# Antibody mutations against a TorD chaperone

The target is the Luteococcus chaperone protein TorD, a putative oxidoreductase component of anaerobic dehydrogenases.

Target sequence: MSVETDEEGMARSAAALRVLSTFVSAPAKAEVLDRIRSAEWLEGWPMERTEVCRAGLDLWARSAEVGEDADAVAADHARLVGGPGRVAVHPYESVHRSVEGLLFDEQTLEVRAAYAEFGLAAPHLNRAPDDHLSLELEFVAKLSERWLDATTDQERMRLASGRERFLAEHLLQWGPNFFDALGRDAGTHFHHGLALLGVDTLVQLGAGAQP

Starting heavy (HC) and light (LC) variable domains, each numbered sequentially: VH: DVQLQESGPSLVKPSQTLSLTCSVTGDSVEAMYWSWIRKFPGNRLEYMGYVSLLGKPYYNPSLKSRISITRDTSKNQYYLDLNSVTTEDTATYYCANPNDDYWGQGTLVTVSA VL: DIVLTQSPATLSVTPGNSVSLSCRASQSVSDRLHWYQQKSHESPRLLIKFATMRESGIPSRFSGSGSGTDFTLSINSVETEDFGMYFCQQDLDYVGTFGGGTKLEIK

Folding the sequences together gives this model.
């Protein structure tokens, strides 16, 4: 069966995960907003077109039509995930999964260990939690990109196994729920669309896993 | 554009299960969260619960023991089941996505012997 | 449970006059307070989201203010089409709750 099919799937999901990580991490700035909401860019979205995916892309087009500017998007991002202060949807795995809902809990350490297995670390080790959604999304994207670049079957197998394990044990345990809550709480079509694309991408990644 | 339409019985006997259907047109039922909200005689509104983008239900704690909200993506519908009804469940029932301002017309359900 | 208390329960006004409707939360809901209008025999209609953000298509005579526990819906120069019920709703809690409503009626 086709290495090309696996390579296309890896490349497409890596690209989508990078976009999701970017906009979870920080609000979209004016130049970026104009580009990503353009018809040409939206037509190039990397994931397979499901009903949810199409609805998310339509909301980004609608965001442009109703004139959601960079200031509106930034204010909504801060309220939703970025802070300061109380946010609508906490962007840390440990907050969603630990018994007390606290930062720097068991999941944070497990995520740190997973990054270290592949020679990676969160950029602000010991100063900010490792289990921020944007970092987990980026990690899976990086493993996918390394899989595409790997020159041996052994390294491809190791990367695929690590990617699958992290999806199953971490990202898919809470990421779909994060985007689900983001979609309910979004104050802009931009973040509603981000939520739909996030849910869709992660659901597609989960459906592609071996039963 | 998105339209919502409630359907189901207008009369239910006490102790029975009230079952309502909301038909969604103009978008996928998976594209939004979908709620049931009811208006009692005397103009009081109660948020009953919703089904999320992922199909997960979330319920008003006052109803949690007897409410079920589900969806069927193949029919583009979502549902309310309210068990063990009493006359105090008489209300107009709305299917809705209130944050995006989508509402059905509402359906009056009377619970009476 | 977060309780929303709306006052007054009924407000009689002559068209052309301005009014303010109050909603108070039993604990802080930050800016997660929304306002709905419901006219007789109609479905509810969203007016204001997140305390101050007027929904598209809502006339500029409607405005919202407040944060935390104390919120106000203002209607400048009430028109005959504005009579009906007004509800606040918070969604900081899981599913959220509605206030008891204010009936705006002709004087």
């Amino acid at each position: 069966m086709s290495v090309e099919t696996d390579e296309e799937g890896m490349a497409r999901s890596a690209a989508a995960l990078r976009v999701l990580s970017t906009f979870v991490s920080a609000p979209a700035k004016a130049e970026v907003l104009d580009r990503i909401r353009s018809a040409e860019w939206l037509e190039g979205w990397p994931m397979e077109r499901t009903e949810v995916c199409r609805a998310g892309l339509d909301l980004w087009a609608r965001s442009a039509e109703v004139g959601e500017d960079a200031d509106a998007v930034a204010a909504d991002h801060a309220r939703l995930v970025g802070g300061p202060g109380r946010v609508a949807v906490h962007p840390y795995e440990s907050v969603h999964r630990s018994v007390e809902g606290l930062l720097f809990d068991e999941q944070t350490l497990e995520v740190r260990a997973a990054y270290a297995e592949f020679g990676l670390a969160a950029p602000h080790l010991n100063r900010a939690p490792d289990d921020h959604l944007s970092l987990e999304l980026e990690f899976v994207a990086k493993l996918s990109e390394r899989w595409l670049d790997a020159t041996t079957d052994q390294e491809r197998m190791r990367l695929a196994s690590g990617r699958e394990r992290f999806l199953a044990e971490h990202l898919l345990q809470w990421g779909p729920n994060f985007f689900d809550a983001l979609g309910r709480d979004a104050g802009t079509h931009f973040h509603h669309g981000l939520a739909l694309l996030g849910v869709d991408t992660l659901v597609q990644l989960g459906a592609g896993a071996q039963p | 554009d998105v339209q919502l339409q409630e359907s189901g019985p207008s009369l239910v006997k006490p102790s029975q299960t009230l079952s309502l259907t909301c038909s969604v047109t103009g978008d996928s039922v998976e594209a939004m969260y979908w709620s049931w909200i009811r208006k009692f005689p005397g103009n009081r509104l109660e948020y009953m619960g919703y089904v999320s983008l992922l199909g997960k239900p979330y319920y008003n704690p006052s109803l949690k023991s007897r409410i079920s909200i589900t969806r069927d993506t193949s029919k583009n519908q979502y549902y309310l089941d309210l068990n063990s009804v009493t006359t105090e469940d008489t209300a107009t029932y709305y299917c809705a996505n209130p944050n995006d301002d989508y509402w059905g017309q509402g359906t009056l359900v009377t619970v009476s012997a | 449970d977060i309780v929303l208390t709306q006052s007054p329960a009924t407000l009689s006004v002559t068209p052309g006059n301005s009014v303010s409707l109050s909603c108070r939360a039993s604990q802080s809901v930050s800016d997660r307070l929304h306002w709905y209008q419901q006219k007789s025999h109609e479905s509810p209609r969203l007016l204001i989201k997140f305390a101050t953000m007027r929904e598209s298509g809502i006339p500029s005579r409607f405005s919202g203010s407040g944060s935390g526990t104390d919120f106000t819906l203002s209607i400048n120069s009430v028109e005959t089409e504005d009579f009906g019920m007004y509800f606040c709703q918070q969604d900081l809690d899981y599913v959220g709750t509605f206030g008891g409503g204010t009936k705006l009626e002709i004087k």

All structures and outcomes here come from model predictions, not from experiments.

## 1. HC positions 30, 33 and 54

This mutant changes HC glutamate 30 to tyrosine, tyrosine 33 to lysine and leucine 54 to methionine. On the target, the originals touch Val52, Arg184 and the Pro176/Asn177/Asp180 patch, respectively. It ranks far worse than the start, which remains the working design. No reliable pose emerges, and blame cannot be assigned among the mutations.

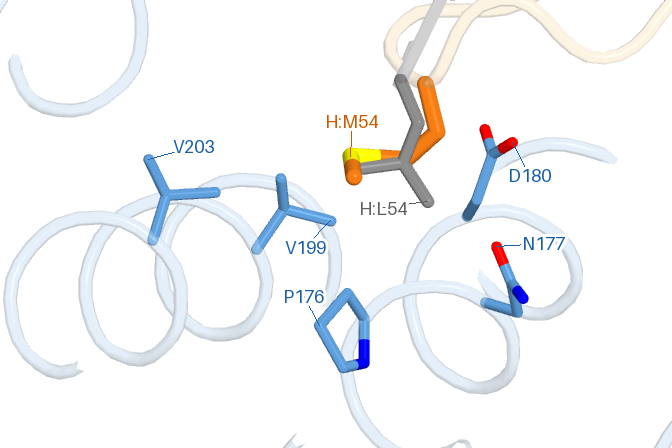
HC leucine 54 to methionine near target Pro176, Asn177 and Asp180, with the old side chain gray, the new orange and the target blue. Here and below, any dashes link polar atoms that lie close in one sampled model; only those that persist from model to model count as bonds in the text.

## 2. HC position 52

HC serine 52 to asparagine alters a CDR-H2 residue that hydrogen-bonds to target Asp180. Predicted binding is essentially unchanged, so serine stays. Asparagine keeps the bond and packs against Asp180, while HC Leu54 loses that contact. Either small polar donor seems adequate.

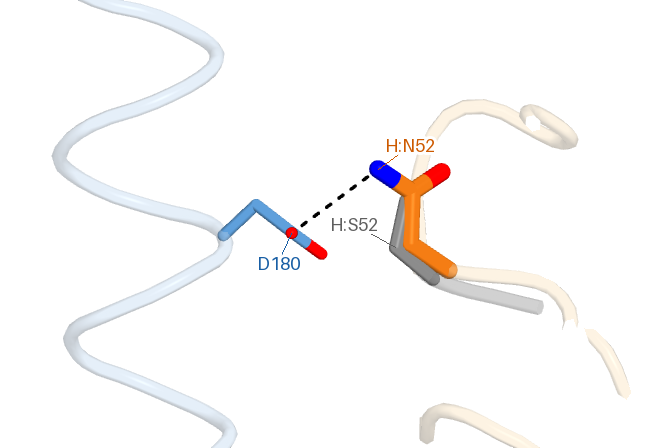
HC serine 52 to asparagine beside target Asp180.

## 3. LC position 94

LC tyrosine 94 to glycine changes a CDR-L3 residue whose backbone hydrogen-bonds to target Arg184. The mutant ranks better and becomes the working design. Glycine only grazes Arg184, so the contacts do not explain the gain.

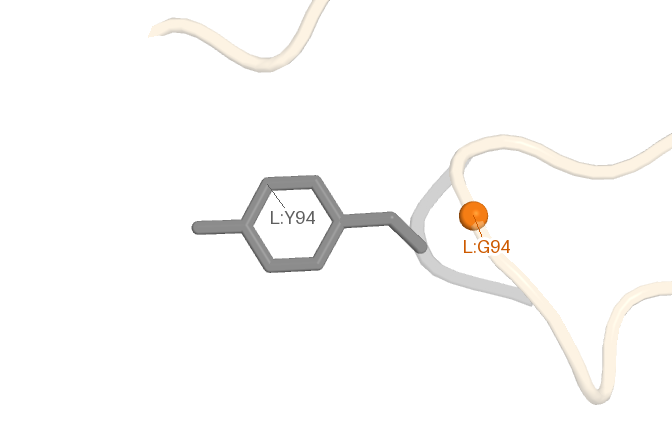
LC tyrosine 94 to glycine, with no target residue near enough to draw.

## 4. LC position 50

In CDR-L2, LC phenylalanine 50 to tyrosine adds a hydroxyl to a ring resting on target Arg79 and Gly187. This is expected to hurt, and phenylalanine stays. Tyrosine retains the packing and hydrogen-bonds to the target Asp185 backbone. Perhaps that bond fails to repay the cost of stripping water from the hydroxyl.

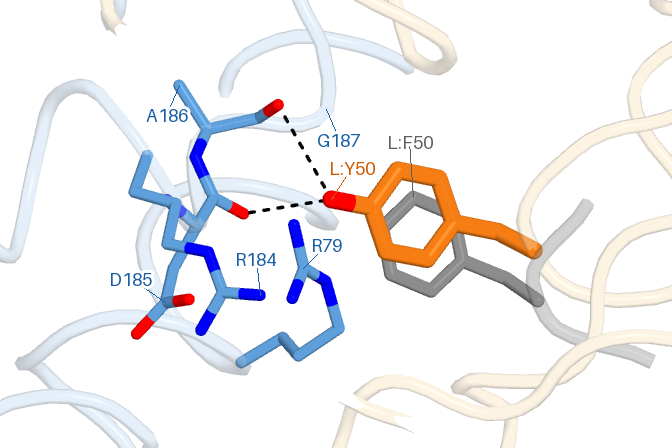
LC phenylalanine 50 to tyrosine near target Arg79, Asp185 and Gly187.

## 5. HC position 50, LC positions 32 and 95

HC tyrosine 50 to glutamine accompanies LC arginine 32 to lysine and valine 95 to tyrosine. HC Tyr50 packs against and hydrogen-bonds to target Arg184, which LC Val95 also bonds through its backbone. LC Arg32 salt-bridges target Asp185 near the like-charged Arg79.

The combination is predicted to diminish binding and is dropped. Lysine preserves the bridge, but HC Gln50 only packs and LC Tyr95 makes no lasting contact. The lost bonds to Arg184 may outweigh new packing there by HC Tyr58.

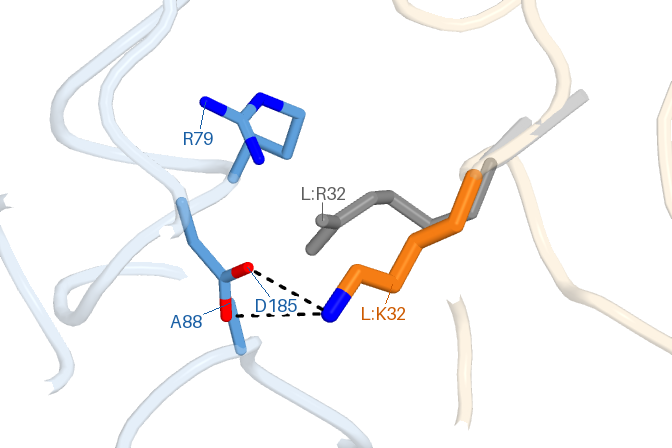
LC arginine 32 to lysine near target Arg79 and Asp185.

## 6. LC position 32

LC arginine 32 to tyrosine replaces target Asp185's salt-bridge partner in CDR-L1. The mutant is predicted to bind far worse and is discarded. Losing the charge may matter in this particular background, but without a dependable pose the cause stays open.

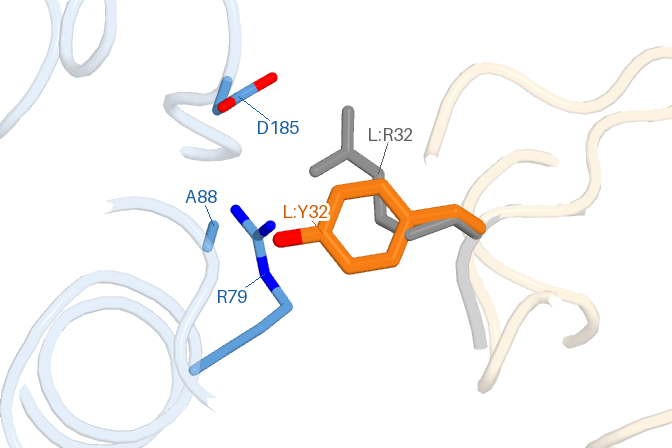
LC arginine 32 to tyrosine, overlaid on the earlier pose near target Arg79 and Asp185.

## 7. HC position 54

HC leucine 54 to asparagine puts an amide where leucine lies against target Pro176, Asn177 and Asp180. Affinity is expected to fall sharply, so leucine stays. The model finds no convincing pose. This patch probably favors leucine's branched, nonpolar shape.

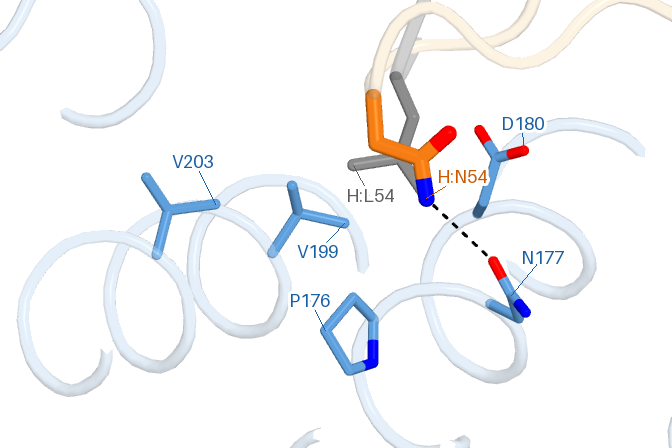
HC leucine 54 to asparagine near target Pro176, Asn177 and Asp180.

## 8. HC position 50

HC tyrosine 50 to leucine removes a ring and hydroxyl that engage target Arg184. This ranks far worse, and tyrosine is retained. Leucine still packs but cannot make the hydrogen bond. Arginine's flat, charged end plausibly prefers an aromatic neighbor with a polar partner nearby.

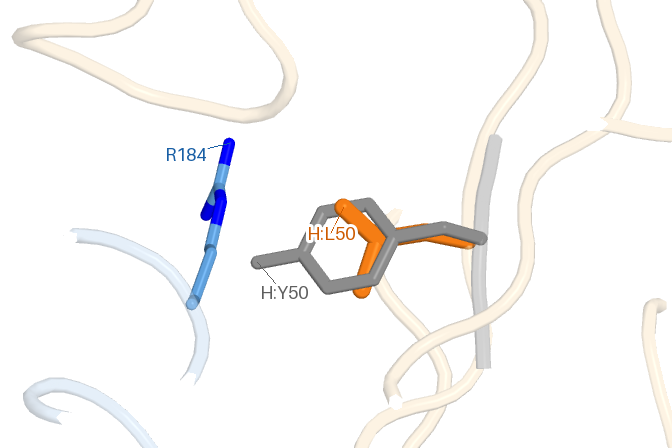
HC tyrosine 50 to leucine beside target Arg184.

## 9. HC position 33

HC tyrosine 33 to lysine, now alone, replaces a CDR-H1 ring packed against target Arg184. It is predicted to diminish binding greatly and is rejected. No trustworthy pose results. Lysine likely both forfeits aromatic packing and repels the arginine.

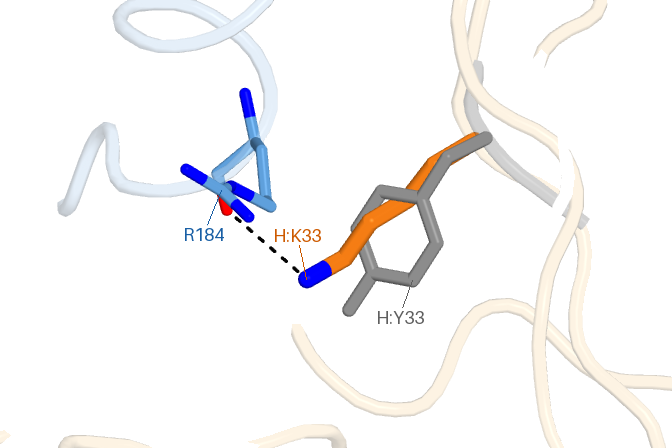
HC tyrosine 33 to lysine beside target Arg184.

## 10. HC position 53, LC positions 31 and 32

This mutant combines HC leucine 53 to isoleucine with LC aspartate 31 to serine and arginine 32 to histidine. HC Leu53 packs on target Asp180 and Leu196, bonding Asp180 through its backbone. LC Asp31 grazes target Arg79, and LC Arg32 bridges to Asp185.

Together they are expected to enhance affinity, giving a new working design. HC Ile53 keeps the backbone bond and Leu196 contact and, with HC Leu54, reaches target Val199. LC Ser31 stays peripheral, while LC His32 gives up the bridge and packs on Arg79. HC Tyr47 takes over HC Tyr50's hydrogen bond to target Arg184. Better hydrophobic fit and less charge repulsion could both contribute, though neither is isolated.

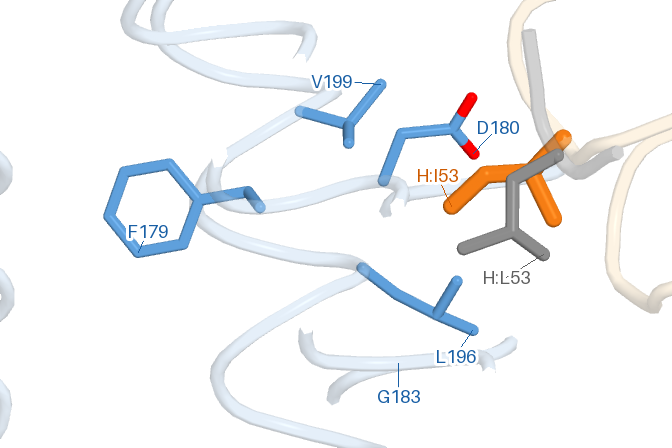
HC leucine 53 to isoleucine near target Asp180, Leu196 and Val199.

## 11. HC positions 30 and 33, LC position 31

HC glutamate 30 to glutamine and tyrosine 33 to asparagine join LC serine 31 to lysine. HC Glu30 touches target Glu51 and Val52, and LC Ser31 brushes Arg79. HC Tyr33 now covers target Asp180, Gly183 and Arg184, hydrogen-bonding to the Asp180 and Arg184 backbones.

The mutant ranks far worse and is set aside. HC Asn33 retains only Arg184 packing, and the other new residues make little or no contact. Given mutant 9, the missing ring is the likeliest cause.

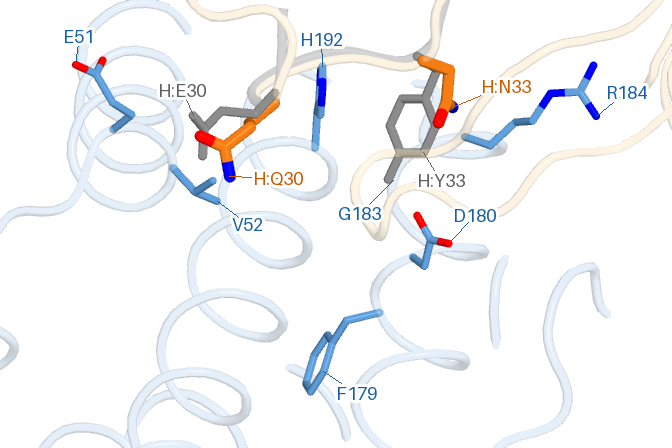
HC tyrosine 33 to asparagine and glutamate 30 to glutamine near target Val52, Asp180 and Arg184.

## 12. HC position 34, LC positions 30 and 31

HC tryptophan 34 to serine comes with LC serine 30 to tyrosine and serine 31 to aspartate. The tryptophan has no stable target contact, and the serines skim target Arg86 and Arg79, respectively.

This set is predicted to boost binding and becomes the working design. LC Tyr30 packs on Arg86 and LC Lys49 bonds the target Gly187 backbone, while LC His32 loosens from Arg79. HC Ser34 and LC Asp31 add no contacts. The new ring–arginine pairing is a plausible but unisolated cause.

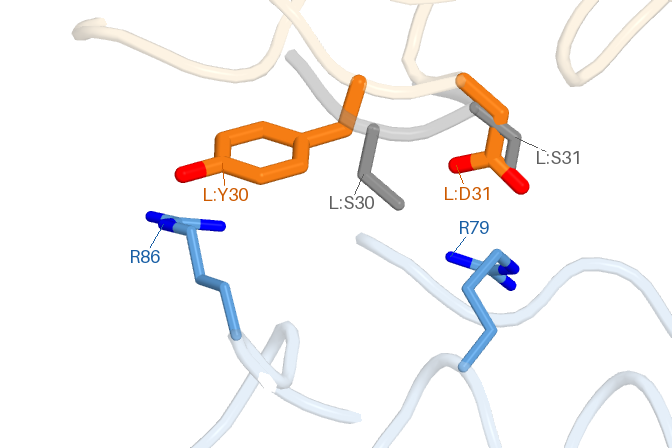
LC serine 30 to tyrosine and serine 31 to aspartate near target Arg79 and Arg86.

## 13. HC position 53, LC positions 30 and 32

HC isoleucine 53 to leucine accompanies LC tyrosine 30 to aspartate and histidine 32 to tyrosine. On the target, the isoleucine packs against Val52, Leu196 and Val199, the tyrosine meets Arg86, and the histidine grazes Arg79 and Ala88.

The mutant ranks about level, leaving the working design unchanged. LC Asp30 salt-bridges Arg86 and LC Tyr32 hydrogen-bonds to Arg79, possibly offsetting lost packing on Val52 and Val199. Despite mutant 6, tyrosine at LC 32 appears tolerable in this setting.

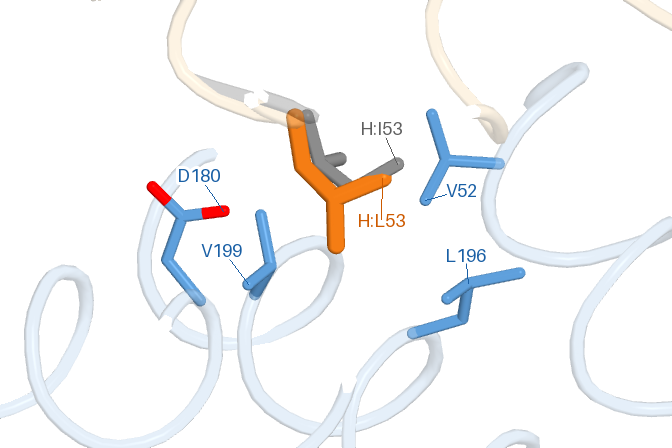
HC isoleucine 53 to leucine near target Val52, Leu196 and Val199.

## 14. HC positions 31, 53 and 54

The mutations are HC alanine 31 to tyrosine, isoleucine 53 to arginine and leucine 54 to methionine. The alanine lightly touches target Glu51, Val52, Ala55 and Leu196, while the other two cover the surface from Pro176 to Val199. They are expected to reduce affinity severely and are dropped. No credible pose forms. Burying arginine against a hydrophobic patch is one possible reason.

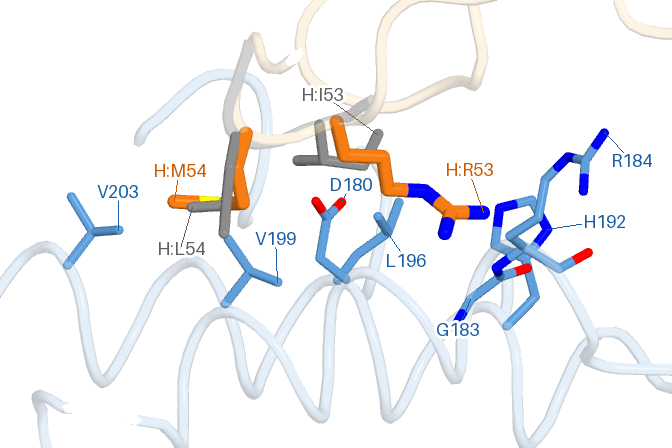
HC leucine 54 to methionine and isoleucine 53 to arginine, overlaid on the earlier pose near target Asp180, Leu196 and Val199.

## What the predictions favor

Mutant 12 is the best design, ranking far above the start with a confidently modelled interface. It carries HC Ser34 and Ile53 with LC Tyr30, His32 and Gly94.

Final sequences: VH: DVQLQESGPSLVKPSQTLSLTCSVTGDSVEAMYSSWIRKFPGNRLEYMGYVSILGKPYYNPSLKSRISITRDTSKNQYYLDLNSVTTEDTATYYCANPNDDYWGQGTLVTVSA VL: DIVLTQSPATLSVTPGNSVSLSCRASQSVYDHLHWYQQKSHESPRLLIKFATMRESGIPSRFSGSGSGTDFTLSINSVETEDFGMYFCQQDLDGVGTFGGGTKLEIK

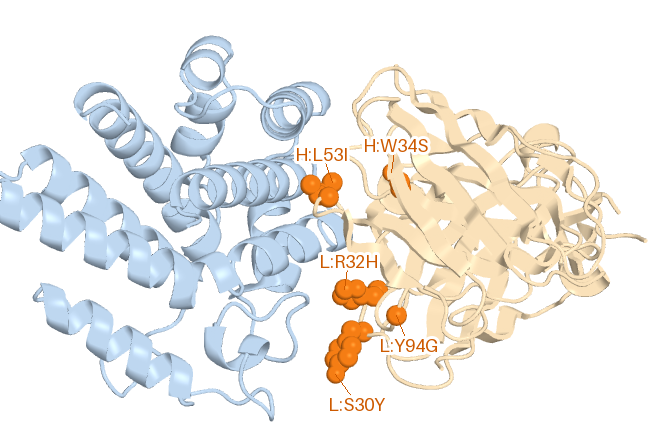
The final complex, with the target pale blue, the binder pale orange and side chains differing from the start as orange spheres.

The predictions favor surrounding target Arg184 with tyrosines at HC 33, 47 and 50, supported by hydrogen bonds from HC Asn99 and the LC Val95 backbone. Target Asp180 suits a small donor at HC 52. The surface around target Pro176, Leu196 and Val199 favors branched hydrophobic residues at HC 53 and 54.

On the light chain, the models prefer phenylalanine at 50 and glycine at 94. Tyrosine or possibly aspartate at LC 30 suits target Arg86, and a salt bridge to target Asp185 appears dispensable. They argue against replacing HC Tyr33, Tyr50 or Leu54, especially with lysine beside Arg184 or asparagine on the hydrophobic patch.